Q: The target is an ASCH domain-containing protein from Bacillota.

Target sequence: MKLWDAPFNSIKNGSKTIEMRLNDEKRSTIKVNDVIVFTNISTGDKIKTKVDNLYKYKTFEELYNNHDKISIGYKIDETASFEDMYNYYSKEDIDKYGVVGIEVRVI

Starting nanobody sequence: QLQLVESGGGLVQPGGSLRLSCEASGFTFSKLTMGWYRQAPGKQRELVAYIEKGGSTGYADSVKGRFTISRDNAKNTVYLQMNSLRPEDTAIYYCAKLGPSLDDEKYNYWGKGTPVTVSS

Structure prediction before any mutation:
Amino acid sequence: MKLWDAPFNSIKNGSKTIEMRLNDEKRSTIKVNDVIVFTNISTGDKIKTKVDNLYKYKTFEELYNNHDKISIGYKIDETASFEDMYNYYSKEDIDKYGVVGIEVRVI
Amino acid sequence: QLQLVESGGGLVQPGGSLRLSCEASGFTFSKLTMGWYRQAPGKQRELVAYIEKGGSTGYADSVKGRFTISRDNAKNTVYLQMNSLRPEDTAIYYCAKLGPSLDDEKYNYWGKGTPVTVSS
Repeated sequence: MKLWDAPFNSIKNGSKTIEMRLNDEKRSTIKVNDVIVFTNISTGDKIKTKVDNLYKYKTFEELYNNHDKISIGYKIDETASFEDMYNYYSKEDIDKYGVVGIEVRVI
Repeated sequence: QLQLVESGGGLVQPGGSLRLSCEASGFTFSKLTMGWYRQAPGKQRELVAYIEKGGSTGYADSVKGRFTISRDNAKNTVYLQMNSLRPEDTAIYYCAKLGPSLDDEKYNYWGKGTPVTVSS
């Protein structure tokens, strides 16, 4: 999986443990104990991670209510809002697929 | 209503310059990662440049050193400065709001495109 620089570095340093995506056809094949290699789009750097858990919800609001903001990628001085995910996904796609929190650990 | 509107395309001689603009509406622009793609006749659409919400940029090898992407969050606008233009830069240039990764272009939101022709 390719990531923008900021979320890549947050997973690399261990502060972000949950990657948030739609539970689309591609993500629905991910299983606990799978290895995911993340690539920094800007640098080409790679990290190996292991999937520790999968958390499925109908909406990002539910996901945000069940996970702490640091683990999903916010800094301590940021305000977390599930509405930020509309910058990536339409409401129609969210309703179609639902959402998944992919809990990962650098290995 | 979500919209991306490109402008600044046109006809230019080899070695010339153009500045493309893309104004976004219906988004929280400062939180977006934005990009420029191009599609030449008979070819696949290709990424030209991107700019992350934090200001980090990247370029296709074919345009490095000639093109510069920038953004003005106060104007909800992303720019592509194209210098030292070549005939192979001829294409329709599309502004895009990028999804969570380059691997999933189906989540991009696309502008209508602005044509650029580089010809003697």

All structures and effects here come from comparing computational predictions of the interface, not from measurement.

What does the first step, Lys106Asp in the binder's CDR3, do?

A: Lys106 forms a salt bridge with the target's Glu25. With the charge reversed, the design ranks worse, so the starting sequence remains the incumbent. Asp106 finds no lasting partner, and a carboxylate probably suits this acidic stretch poorly.

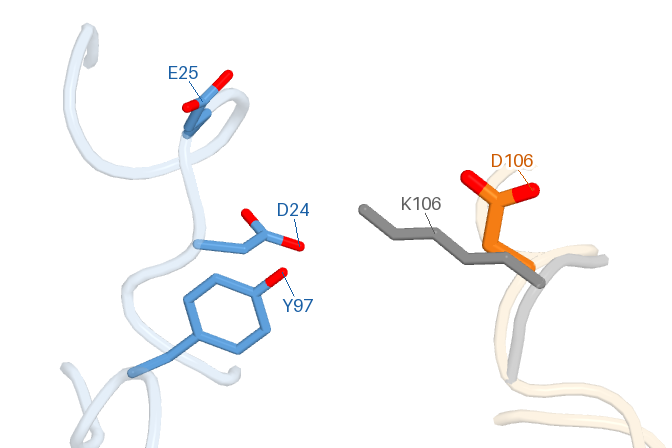
Lys106Asp beside target Asp24, Glu25 and Tyr97, with the old side chain gray, the new one orange and target residues blue. Each close-up shows one of several predicted models, with close polar atoms joined by dashes; the text goes by what most predictions agree on, which may be fewer bonds.

Q: What about Gly99Asp, also in CDR3?

A: Gly99 hydrogen-bonds through its backbone to target Trp4. The predicted effect is negative, and the mutation is dropped. The complex cannot be placed reliably, so contacts offer no explanation, though a charge may be unwelcome in these aromatic surroundings.

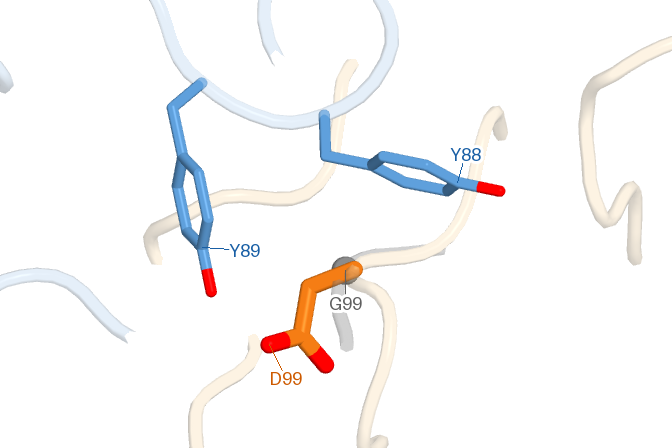
Gly99Asp with target Tyr88 and Tyr89.

Q: How do Thr33Tyr, Glu52Trp, Pro100Tyr and Asp103Tyr fare together?

A: Thr33 in CDR1, Glu52 in CDR2 and Pro100 in CDR3 all contact target Trp4. Glu52 also bonds to the target's Asp5 backbone, Pro100 rests on its Tyr88 and Tyr89, and Asp103 engages its Lys2. The combination is predicted to be severely damaging and is discarded. No dependable binding arrangement emerges. Four large aromatics may crowd the interface, but none can be blamed individually.

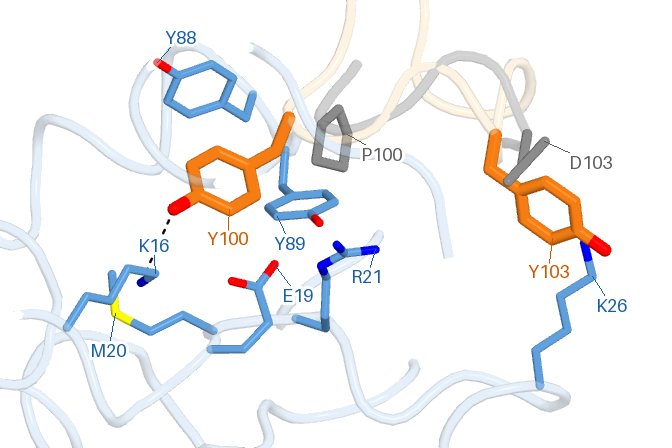
Pro100Tyr and Asp103Tyr amid target residues including Glu19, Arg21, Tyr88 and Tyr89.

Q: And the combination of Thr33Val, Tyr50Trp, Gly54Tyr and Leu102Tyr?

A: Thr33 lies against target Trp4, while Tyr50 in CDR2 and Leu102 in CDR3 each touch both Trp4 and Ile41. Gly54, in CDR2, has no stable contact. Predicted affinity is higher, and this becomes the incumbent.

Val33, Trp50 and Tyr102 preserve the old packing. Trp50 adds a hydrogen bond to target Ser42, Tyr54 reaches target Lys75 and bonds to Glu78, and Tyr102 pairs backbone to backbone with target Lys2. The binder's framework Leu47 also meets Trp4, although Pro100 loses its bond there. Broader coverage around Trp4 plausibly helps, but this step cannot apportion the credit.

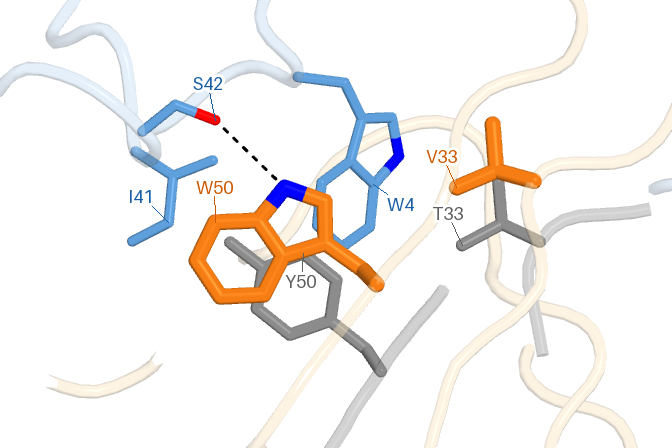
Tyr50Trp and Thr33Val with target Trp4, Ile41 and Ser42.

Q: What happens with Pro100Asp?

A: Pro100 sits against target Tyr88 and Tyr89. The mutation is computed to be unfavorable and is not kept. Asp100 recovers the backbone bond to target Trp4 and still touches Tyr88, but loses Tyr89. The site seems to prefer nonpolar packing to a carboxylate.

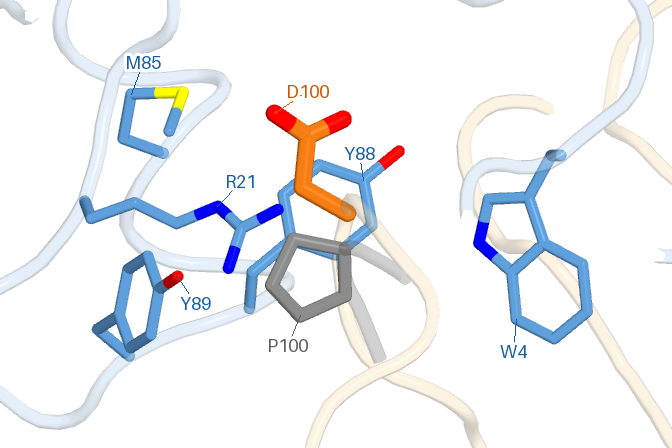
Pro100Asp among target Trp4, Arg21, Met85, Tyr88 and Tyr89.

Q: And Gly99Leu, next door?

A: Gly99 offers only its backbone bond to target Trp4. Leucine is predicted to be tolerated, without a gain, so the incumbent stands. Leu99 keeps that bond and reaches target Tyr88 and Tyr89. However, binder Pro100 loses Tyr89, and Tyr102 and Asp103 lose their bonds to the target's Lys2 backbone, so the changes may cancel out.

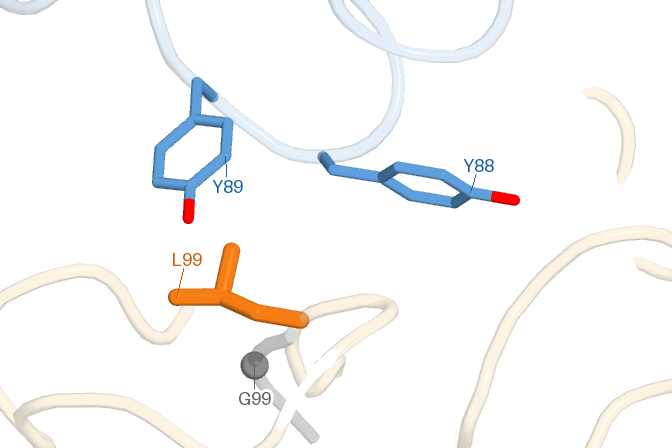
Gly99Leu with target Tyr88 and Tyr89.

Q: What does Pro100Glu do?

A: It replaces the proline resting on target Tyr88 and Tyr89. Predicted affinity is lower, and proline stays. Glu100 retains Tyr88 but loses Tyr89 and approaches target Glu19. Repulsion and poorer packing probably outweigh a new salt bridge from binder Asp103, which leaves the target's Lys2 for its Arg21.

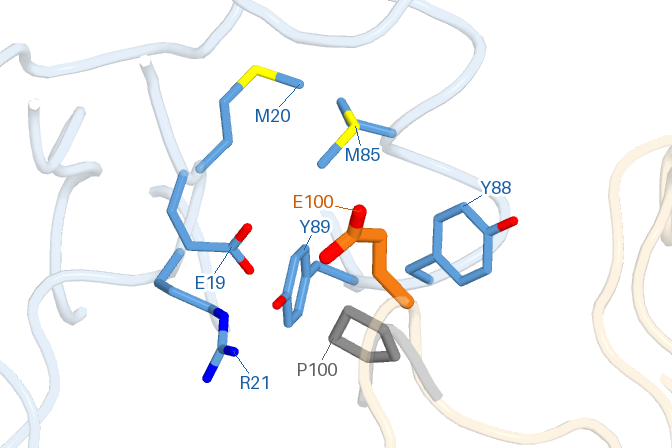
Pro100Glu with target residues including Glu19, Arg21, Tyr88 and Tyr89.

Q: How about Trp50Tyr, Gly58Ser, Tyr102Leu and Lys106Arg at once?

A: Trp50 contacts target Trp4, Ile41 and Ser42, and Gly58 in CDR2 just grazes Ser42. Tyr102 engages target Lys2, Trp4 and Ile41, while Lys106 now pairs with target Asp24. This variant ranks far worse and is set aside.

Tyr50 keeps the same partners and Ser58 adds little, but Leu102 loses Lys2 and binder Leu47 leaves Trp4. Arg106 bridges to target Asp24 and Glu25 while nearing the like-charged Arg27. Lost packing and repulsion could both contribute, though their shares are unclear.

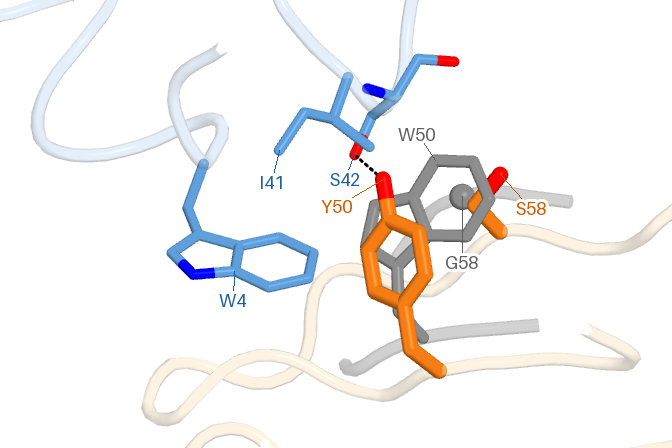
Trp50Tyr and Gly58Ser near target Trp4, Ile41 and Ser42.

Q: What comes of Tyr107Phe in CDR3?

A: Tyr107 lies against target Leu22 and Tyr89 and hydrogen-bonds to Asp24. Removing its hydroxyl has a negative predicted effect, so the incumbent is unchanged. Phe107 packs the same way without the bond, suggesting that it gives up an interaction and gets nothing in exchange.

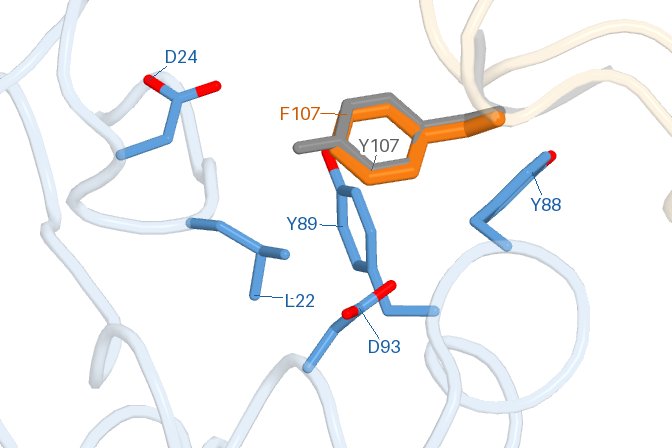
Tyr107Phe with target residues including Leu22, Asp24 and Tyr89.

Q: And Tyr54His in CDR2?

A: Tyr54 leans on target Lys75 and Glu78 and bonds to the latter. Predicted affinity is about the same, and tyrosine is retained. His54 keeps the hydrogen bond without the packing, so that packing appears dispensable.

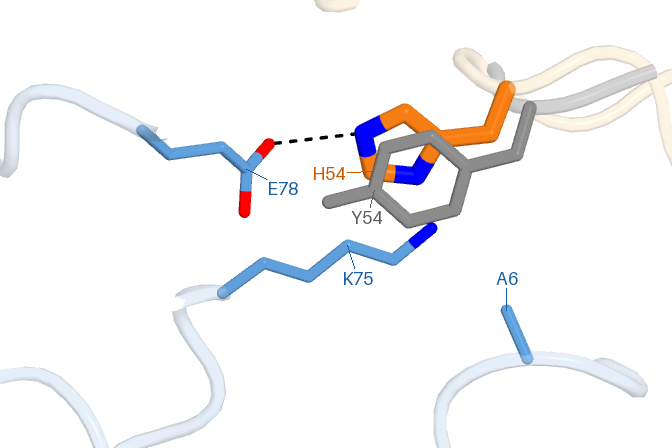
Tyr54His near target Ala6, Lys75 and Glu78.

Q: What does Tyr102Leu do by itself?

A: Tyr102 covers target Lys2, Trp4 and Ile41 and bonds to the Lys2 backbone. The reversion is computed to be unfavorable, so Tyr102 stays. Leu102 holds only Trp4 and Ile41. Binder Leu47 and Ser56 also lose their contacts with target Trp4 and Asp5, respectively. This isolates a contribution from tyrosine, whose ring may position the loop for backbone pairing.

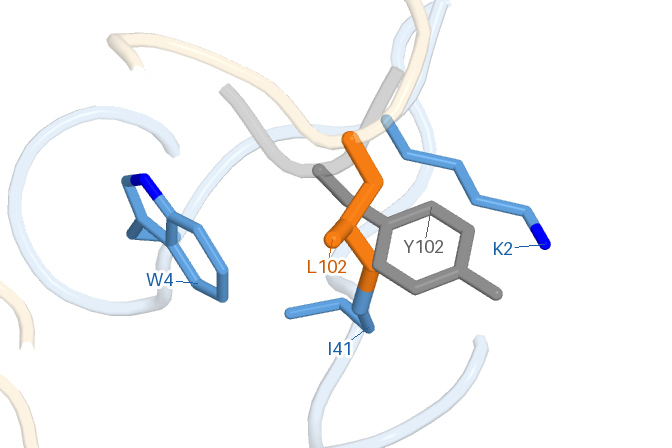
Tyr102Leu with target Lys2, Trp4 and Ile41.

Q: How does Pro100Leu fare?

A: Pro100 still touches only target Tyr88 and Tyr89. Leucine is predicted to be advantageous and enters the incumbent. It keeps both tyrosines, extends to target Arg21 and Met85, and makes a backbone bond to Trp4. Since Asp100 also makes that bond yet ranks worse, the wider nonpolar packing is the likelier cause.

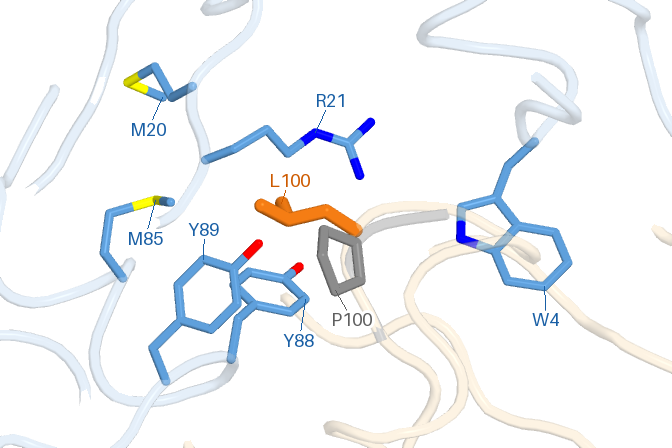
Pro100Leu among target Trp4, Met20, Arg21, Met85, Tyr88 and Tyr89.

Q: What about Tyr107Leu?

A: Tyr107 contacts target Leu22 and Tyr89 and bonds to Asp24. The predicted effect is positive, and the mutation is carried forward. Leu107 leaves Leu22 and Asp24 to settle against target Tyr88 and Tyr89, while binder Lys31 gains a bond to the target's Thr79 backbone. Phenylalanine also lacks the Asp24 bond, but leucine seems to compensate through a better fit to the tyrosine pair.

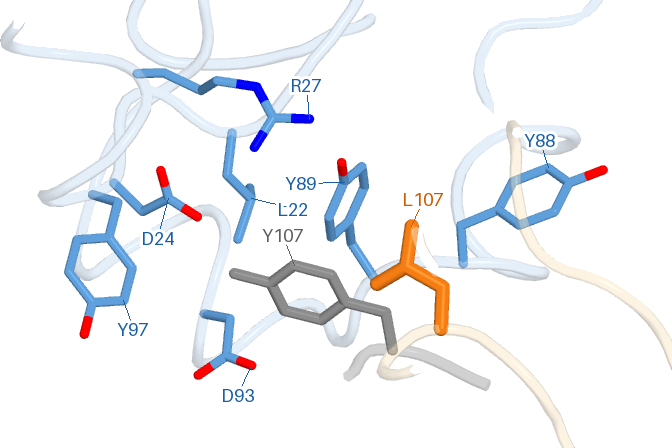
Tyr107Leu with target residues including Leu22, Asp24, Tyr88 and Tyr89.

Q: What follows from combining Trp50Tyr, Leu98Pro, Leu100Pro and Tyr102Leu?

A: Trp50, Tyr102 and CDR3's Leu98 all press on target Trp4, and Leu100 contacts target Arg21, Met85, Tyr88 and Tyr89. Predicted affinity is much lower, and the incumbent holds. The modelled complex is too uncertain to read contacts from. The reversions at 100 and 102 each undo a favored residue, and Pro98 may distort the loop, but its effect is not isolated.

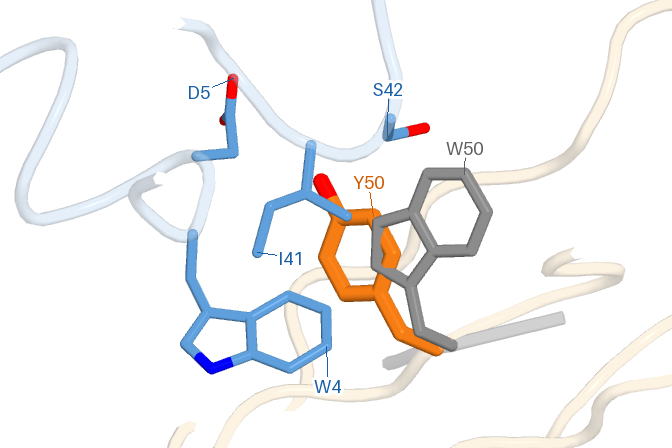
Trp50Tyr beside target Trp4, Asp5, Ile41 and Ser42.

Q: And Lys31Arg in CDR1?

A: Lys31 forms a salt bridge with target Asp84 and bonds to the Thr79 backbone. The predicted effect is neutral, so lysine remains. Arg31 reproduces these contacts, suggesting that either long, positive side chain serves.

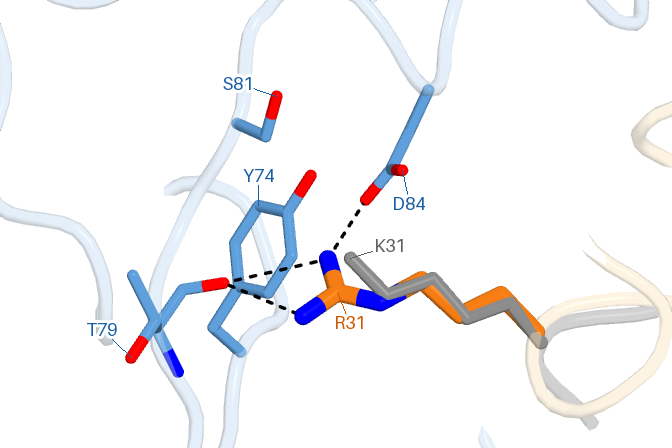
Lys31Arg near target Tyr74, Thr79, Ser81 and Asp84.

Q: What does Gly58Ser do alone?

A: Gly58 only brushes target Ser42. The variant ranks about level with the incumbent and is not adopted. Ser58 gains a hydrogen bond to Ser42, which may merely replace bonds to water.

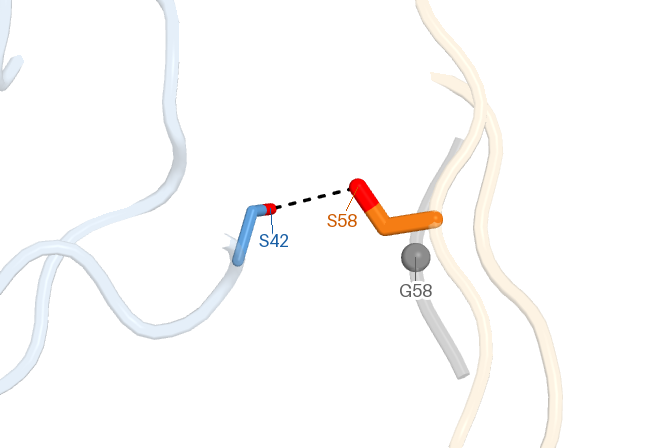
Gly58Ser with target Ser42.

Q: Which design is best overall?

A: It is the one carrying Thr33Val, Tyr50Trp, Gly54Tyr, Pro100Leu, Leu102Tyr and Tyr107Leu. It ranks far better than the start, and its interface is predicted with confidence.

Its sequence: QLQLVESGGGLVQPGGSLRLSCEASGFTFSKLVMGWYRQAPGKQRELVAWIEKYGSTGYADSVKGRFTISRDNAKNTVYLQMNSLRPEDTAIYYCAKLGLSYDDEKLNYWGKGTPVTVSS

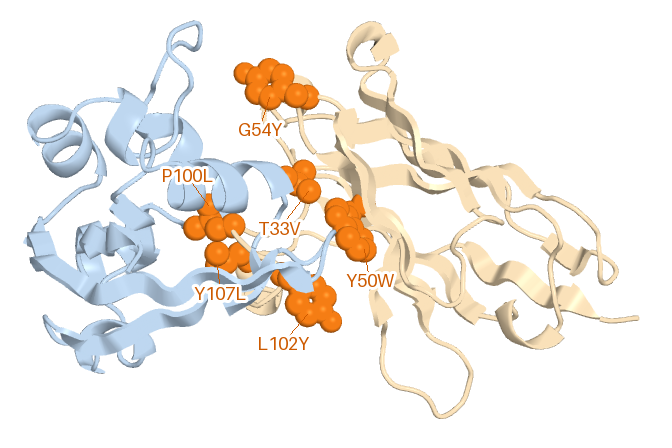
The whole final complex, with the target pale blue, the binder pale orange and side chains that differ from the start as orange spheres.

Q: What does this target want from a binder?

A: The predictions favor nonpolar coverage of two patches. Target Trp4 is surrounded by binder Val33, Leu47, Trp50, Leu98 and Tyr102, with Trp50 and Tyr102 also covering Ile41. Of these, only Tyr102 has its contribution isolated, and it ranks better than leucine. The target's Tyr88 and Tyr89 favor leucines at binder positions 100 and 107.

Polar contacts border these patches. Lysine or arginine at binder position 31 meets target Asp84, tyrosine or histidine at 54 bonds to target Glu78, and binder Asp104 pairs with target Arg21 and Arg27.

The predictions argue against acidic side chains at 99, 100 and 106, phenylalanine at 107, and simultaneous large aromatics at 33, 52, 100 and 103. Extra contacts from Leu99 or Ser58 bring no computed gain, so an added contact is best judged alongside whatever it displaces.